# Fitting a minibinder to the nonpolar surface of Trichinella myoglobin

The site on Trichinella myoglobin posed a problem of mixed chemistry. Aromatic and aliphatic side chains lay among charged and polar ones, so a binder had to cover nonpolar surface without stranding charges away from water. A 64-residue minibinder was varied against it, each round starting from the parent, the best design up to that point. All structures, and all verdicts on whether binding rose, fell or held, came from computation rather than measurement.

Target sequence: MKWIFVFITVALGLAYASDTSSCDLIKEQWAKIEINNENGGELYKWFFTEKPEFATYFQLDNVNPAEIAKTERFQALGKAFLERVKKLVNVCDDEKKLKSEVTILKNEHDPRNVGLDQLKQVRPILVKFLQSKTGLTDQQTSAWDEMLKKFEAAYKSL

Starting binder: SAEELRELGSVFYFMVRESEEYLDEPIPGFDEFDEALADPSLTDEEFVARAKAALKAFRDSAFQ

Folding the sequences together gives this model.
């Protein structure tokens, strides 16, 4: 039947069009997110939502994560982290610049034995934040996973 | 526990260290937290006490 071949052709075209950079999908999604104090605070709301046991060490175990998100200090810190993510997103399609940024990151963290394990623990926080701001399709999830694999490969190559 | 605080504290350390370029002011308590993470001579009890004090300093600055 002709419609079956059209469907298969469209599906193959979508698979072929997946050469559309995962980076392009990430940039398009990220452009919808304002980098401001409110969104910075929400990043740390998700941090304490995903890591509630860590709140005890801050003496915040009796404070709602949403109230933490309203504090000026966590808003500023979260905004700064989002600016860092933006910088990585902006270079995710430039292998040389990406490796340069990963090199800086590695040099900052290796003296403390902080690295890929901690990056992997940040992922679910970022996922919740993205879901809350833009939604997160299966295709977008795969694009972020591909970007993280690029970061891991670059990190390990150094 | 000391191990839990090292594991979770390292995630916080990672996020703060990546943020520093974009901050206008120093992070209260972060230098003390960094020093506690880096000092191999601390007992578990000493580490926990110093790390929690540093995180409290940050927390106190957030609610002023």
């Amino acid at each position: 039947m002709k419609w079956i071949f059209v469907f298969i052709t469209v599906a193959l075209g979508l698979a072929y069009a997946s050469d559309t950079s995962s980076c392009d999908l990430i940039k398009e999604q990220w452009a919808k997110i304002e980098i401001n104090n409110e969104n910075g605070g929400e990043l740390y709301k998700w941090f304490f939502t995903e890591k509630p046991e860590f709140a005890t060490y801050f003496q915040l175990d009796n404070v709602n994560p949403a109230e933490i998100a309203k504090t000026e200090r966590f808003q500023a810190l979260g905004k700064a982290f989002l600016e860092r993510v933006k910088k990585l997103v902006n270079v995710c399609d430039d292998e040389k610049k990406l490796k340069s940024e990963v090199t800086i990151l590695k040099n900052e963290h290796d003296p403390r034995n902080v690295g890929l394990d901690q990056l992997k623990q940040v992922r679910p926080i970022l996922v919740k934040f993205l879901q809350s701001k833009t939604g997160l399709t299966d295709q977008q999830t795969s694009a972020w996973d591909e970007m993280l694999k690029k970061f891991e490969a670059a990190y390990k190559s150094l | 526990s000391a191990e839990e605080l090292r594991e979770l504290g390292s995630v916080f350390y990672f996020m703060v260290r990546e943020s520093e370029e974009y901050l206008d002011e120093p992070i209260p308590g972060f230098d003390e937290f960094d020093e506690a993470l880096a000092d191999p001579s601390l007992t578990d009890e000493e580490f926990v006490a110093r790390a929690k004090a540093a995180l409290k300093a940050f927390r106190d600055s957030a609610f002023q």

Residues belong to the binder unless marked as the target's.

## Round 1: E4A

E4, in the first helix, lay against target E53 and Y57 and hydrogen-bonded to the tyrosine. Its replacement was predicted to be harmless, and the parent stayed. Alanine only grazed target Y57, which suggested that the hydrogen bond was dispensable.

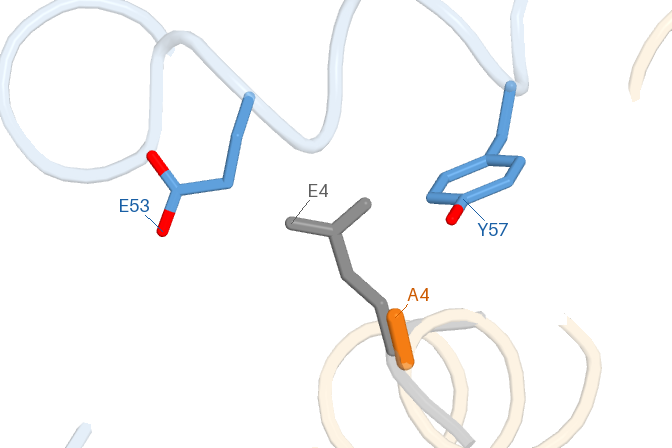
E4A beside target E53 and Y57, with the old side chain gray, the new one orange and the target's residues blue. Throughout, dashed lines are the polar contacts of just the one model drawn; only those that persist from model to model count as bonds in the text.

## Round 2: F12V, R17Q, E18R, K52D

In the first helix, F12 sat among target Y44, F54, F58 and L77, R17 touched target H109, and E18 formed a salt bridge with target R84. K52, in the third helix, met target Y57. Predicted affinity was lower, and the set was dropped. No reliable pose emerged. Shrinking F12 or facing target R84 with another arginine could have been responsible.

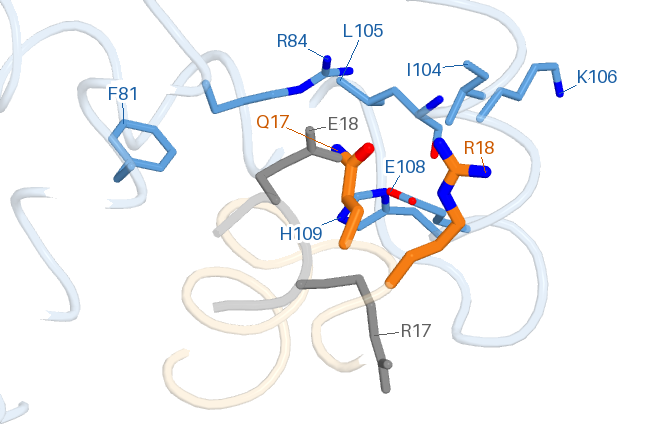
E18R and R17Q laid onto the parent's pose, near target F81, R84, E108 and H109.

## Round 3: S61M

S61, late in the third helix, hydrogen-bonded to target R73. Methionine left predicted affinity about the same and was not adopted. It scarcely reached the arginine, so this bond also seemed to matter little.

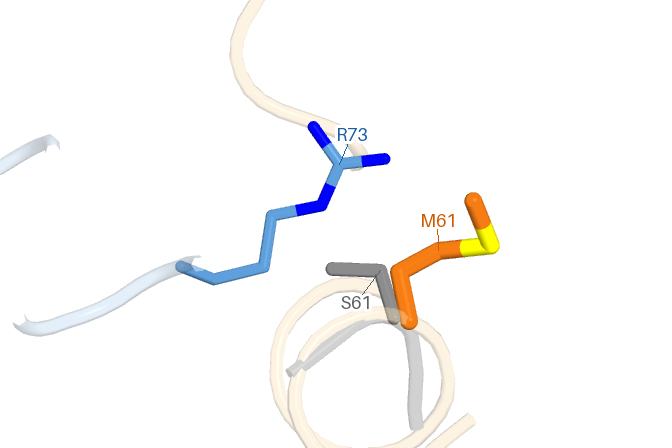
S61M beside target R73.

## Round 4: S1L, I27M

The terminal S1 made a backbone hydrogen bond to target Y57, while loop residue I27 brushed target L77. The pair was expected to hurt and was discarded. L1 rested on target Y57 and M27 on target R73 and L77, but F12 lost target Y44 and F54. Gains at the edge may have disturbed the aromatic center.

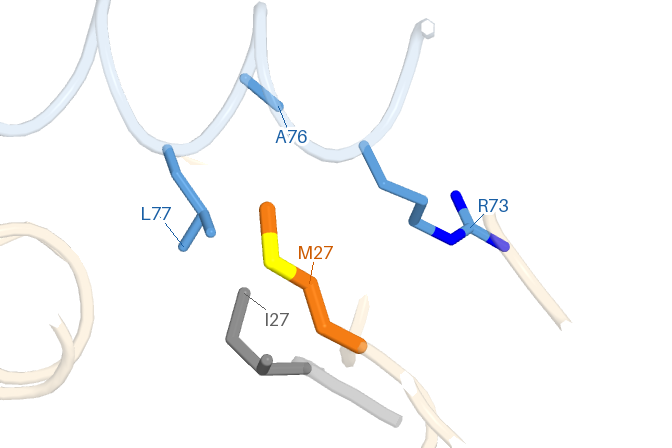
I27M near target R73, A76 and L77.

## Round 5: E4Q, L5I, F14R, I27V

E4 and L5 touched target Y57, and I27 grazed target L77. F14, midway along the first helix, nestled among target L105, H109, V114, Q118, L119 and V122. Predicted affinity fell sharply, so the parent stood. Without a trustworthy pose the cause was uncertain, though putting a charge into F14's largely nonpolar pocket was the likeliest suspect.

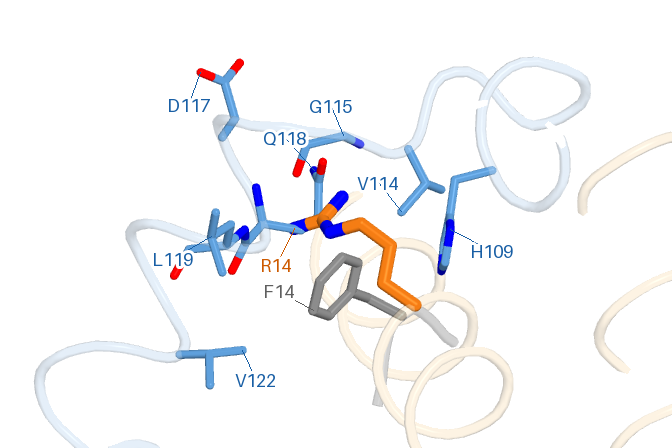
F14R laid onto the parent's pose, near target H109, V114, Q118, L119 and V122.

## Round 6: V11M, F14Y, R17E, D34N

V11 touched target Q118 and Q121, F14 filled its pocket, and R17 met target H109. D34, in the second helix, paired with target R112. The combination was predicted to be harmful and was rejected. M11 reached target F47, K51 and I125, but Y14 retained only target V114 and Q118, perhaps because its hydroxyl suited the pocket poorly. E17 also approached the like-charged target E108, and N34 traded a salt bridge for a hydrogen bond.

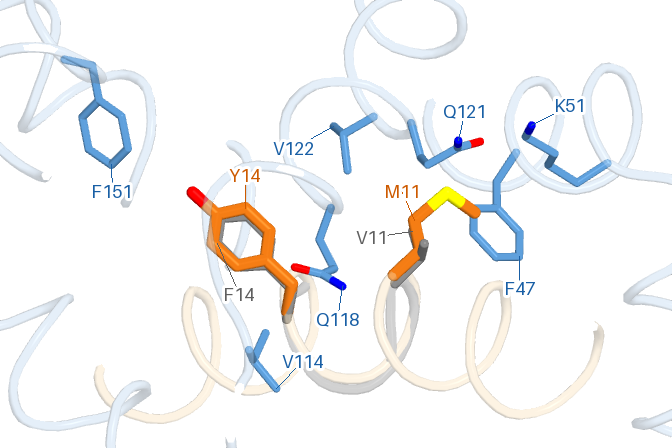
F14Y and V11M among target F47, K51, V114, Q118 and Q121.

## Round 7: L55F, R59Q

In the third helix, L55 lay on target F54, Y57 and F58, while R59 hydrogen-bonded to the backbone of target Q59. Predicted affinity hardly moved, and the parent remained. F55 covered the same aromatics and Q59 kept the backbone bond, apparently doing equivalent jobs.

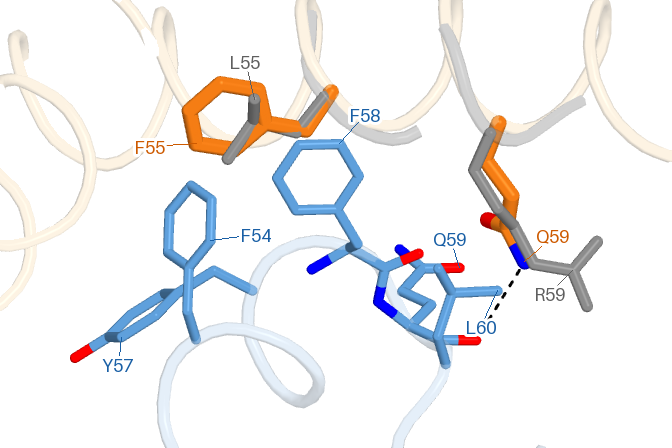
R59Q and L55F beside target F54, Y57, F58, Q59 and L60.

## Round 8: E18F

Besides pairing with target R84, E18 hydrogen-bonded to target H109 and lay against target F81 and L105, close to the acidic target E108. Phenylalanine was expected to help, and this design became the parent. F18 contacted target F81, R84, V85, L88 and L105, while binder E21 took up a salt bridge with target R84. A ring probably suited this greasy recess better than a carboxylate, which is costly to remove from water.

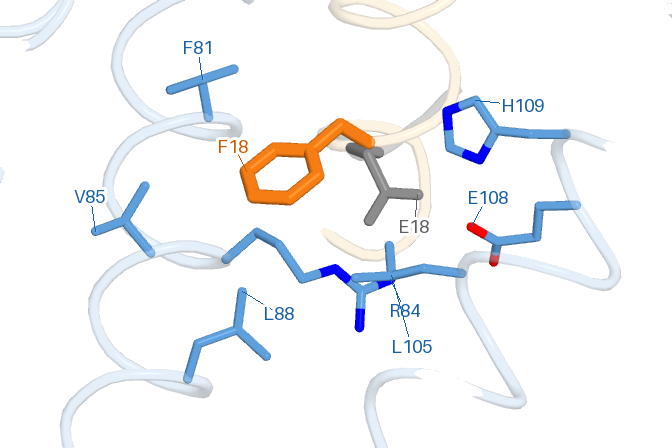
E18F among target F81, R84, V85, L88, L105, E108 and H109.

## Round 9: L5E, Y22F

L5 rested on target Y57, and Y22, in the loop after the first helix, on target A80, E83 and R84. Predicted affinity was much higher, and both replacements were carried forward. E5 still touched the tyrosine, F22 added target K87, and binder E7 gained hydrogen bonds to target Q118 and Q121. The ring may have settled better along the nonpolar stems of the charged side chains, but neither replacement was tested alone.

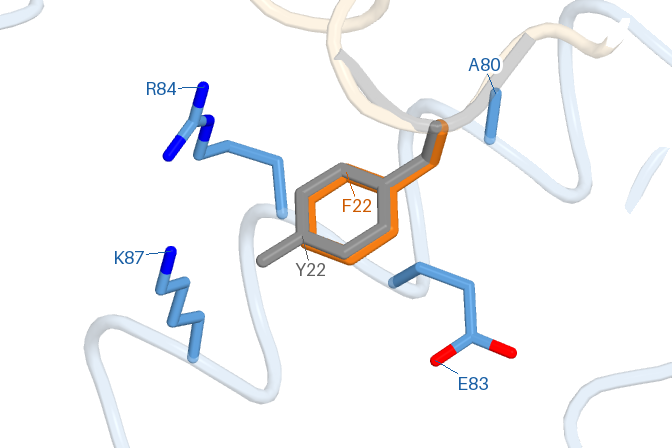
Y22F against target A80, E83, R84 and K87.

## Round 10: L8Y, Y13K, E21V, F58K

L8 touched target E53, F54 and Y57, Y13 target R112 and V114, and F58 target R73 and F74. E21 paired with target R84 and K87. The set was expected to hurt badly and was abandoned. No dependable pose was found. Plausibly, new lysines beside target arginines and the loss of E21's charge made the electrostatics unfavorable.

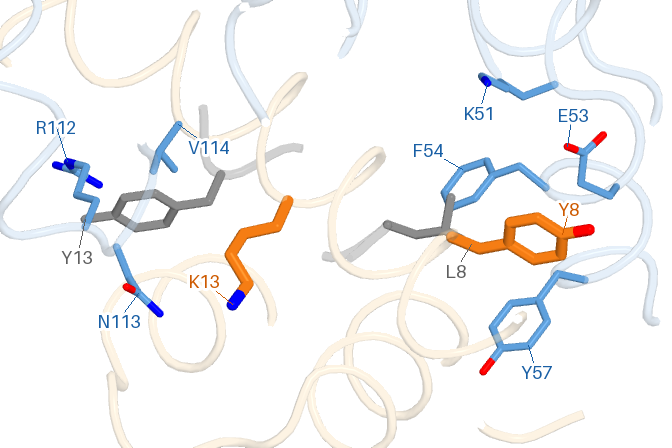
L8Y and Y13K near target E53, F54, Y57, R112 and V114.

## Round 11: A57E

A57, in the third helix, had no lasting contact with the target. Glutamate gave lower predicted affinity and was not kept. It made no steady contact either, although F12 lost target Y44 and A62 lost target F74. The contacts did not explain how this arose.

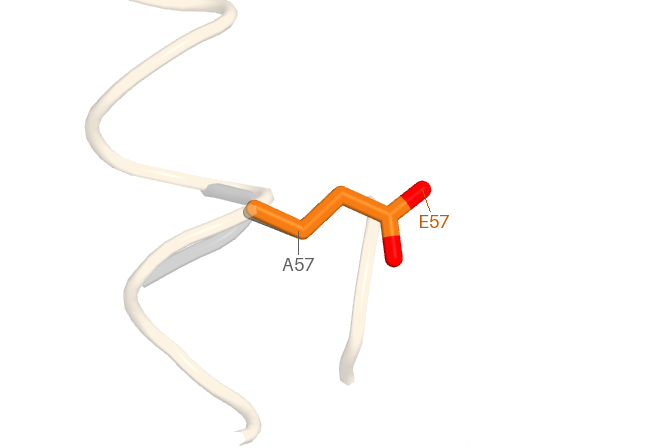
A57E, with no target residue close enough to be drawn.

## Round 12: Y13Q, F18E, E21L, F63T

Y13 lay on target R112 and V114, F18 occupied its recess, and E21 paired with target R84 and K87. Near the chain's end, F63 covered target L60, V63, I68 and T71. These replacements were predicted to be very harmful, leaving the parent in place. Q13 barely reached its neighbors, T63 lost steady contact, and L21 gave up the salt bridges. E18 regained target R84 but not V85 or L88, consistent with round 8, though the blame could not be divided.

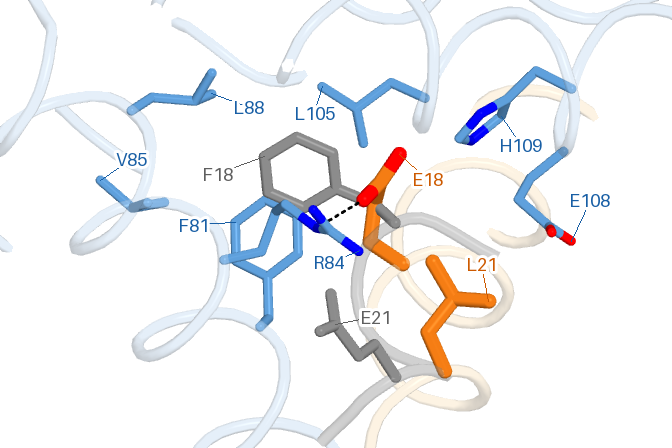
F18E and E21L near target F81, R84, V85, L88, L105 and E108.

## Round 13: D31E, E35A, A36T, A57E

D31, E35 and A36 in the second helix, like A57 in the third, made no steady target contact. Together the replacements were predicted to be helpful, and all entered the parent. The new side chains also stayed off the target, while R17 gained target E108 and F58 regained target L77. Any benefit was presumably indirect. Since A57E alone had been expected to hurt, context evidently mattered.

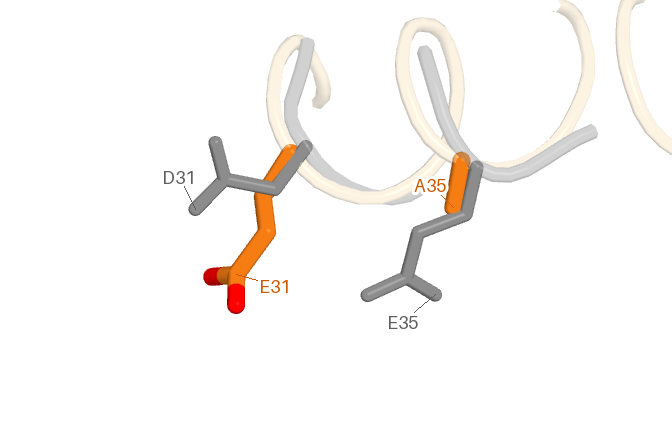
D31E and E35A, with no target residue close enough to be drawn.

## Round 14: D34E, L55M

D34 formed a salt bridge with target R112, and L55 lay on target Y57 and F58. Predicted affinity was far lower, and neither replacement survived. E34 kept the bridge, but M55 lost target Y57, as did binder L8, and R17 came near the like-charged target R112. Longer, more flexible side chains may have loosened the fit.

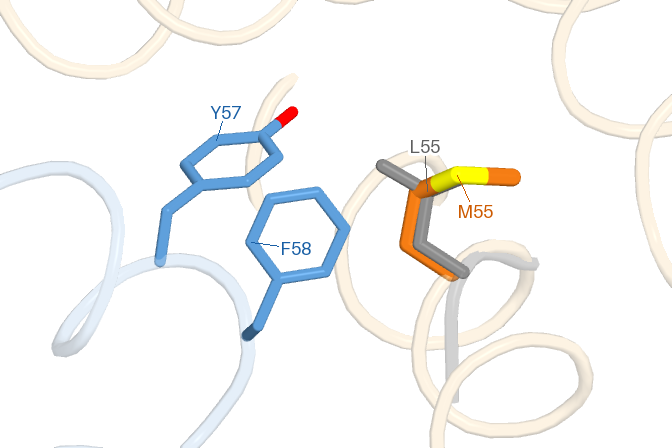
L55M beside target Y57 and F58.

## Round 15: L8V, F22L, F58R, F63S

L8 touched target E53, F54 and Y57, and F22 target A80, E83, R84 and K87. F58 rested on target R73, F74 and L77, and F63 on the patch around target V63. The set was expected to hurt greatly and was rejected. The binder shifted: V8 kept its partners, but L22 and S63 made little or no contact, and R58 faced the positive target R73. Losing the rings together probably removed too much anchoring.

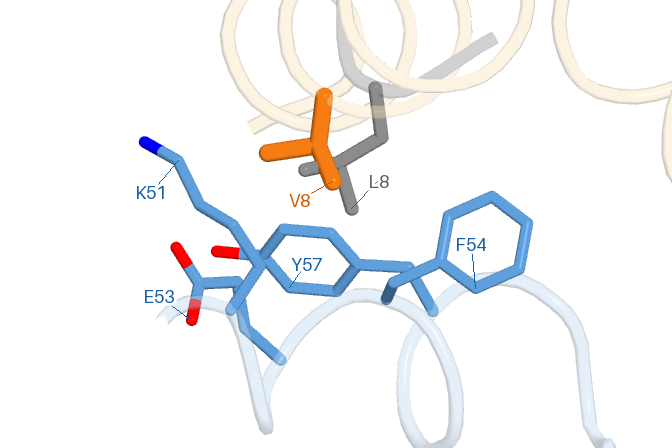
L8V near target K51, E53, F54 and Y57.

## Round 16: L23D, A38I

Loop residue L23 covered target L77 and A80, and A38, in the second helix, touched target R112. Predicted affinity dropped steeply, and the parent was retained. No convincing pose remained. Aspartate against nonpolar surface, or isoleucine crowding the arginine, might explain this.

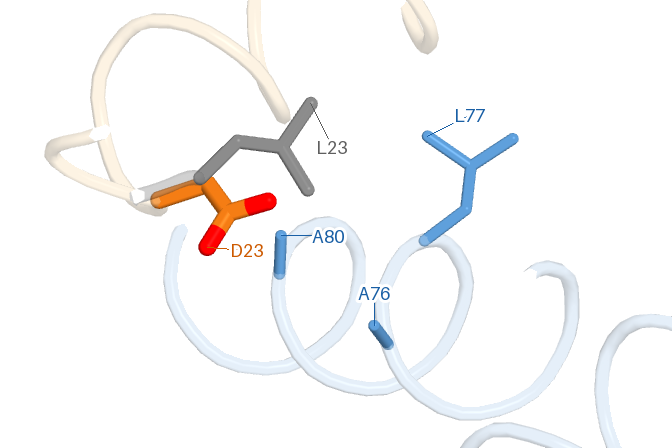
L23D laid onto the parent's pose, near target A76, L77 and A80.

## What the predictions favored

The best design came from round 13 and carried L5E, E18F, Y22F, D31E, E35A, A36T and A57E. Its interface was modelled with confidence, and its predicted affinity was far higher than that of the start.

Final binder: SAEEERELGSVFYFMVRFSEEFLDEPIPGFEEFDATLADPSLTDEEFVARAKAALKEFRDSAFQ

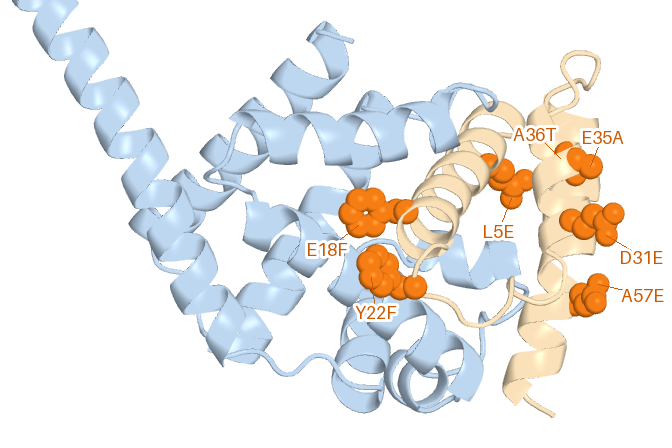
The final complex, with the target pale blue, the binder pale orange and side chains that differ from the start as orange spheres.

The predictions favored a nonpolar face on the first helix: F12 and M15 against target Y44 and F47, F14 by target V114 and L119, and F18 by target F81, V85 and L88. Only at position 18 did a single replacement isolate a gain. F22 and L23 extended this face through the loop, and L55, F58 and F63 supplied bulky nonpolar cover from the third helix.

Around the rim, the favored designs kept acidic E21 opposite target R84 and K87, and D34 opposite target R112, whereas the side-chain hydrogen bonds of E4 and S61 appeared optional. Judging mostly from combined replacements, the changes to avoid were shrinking the aromatic anchors, placing charged or polar groups in nonpolar pockets, and setting positive side chains against the target's arginines.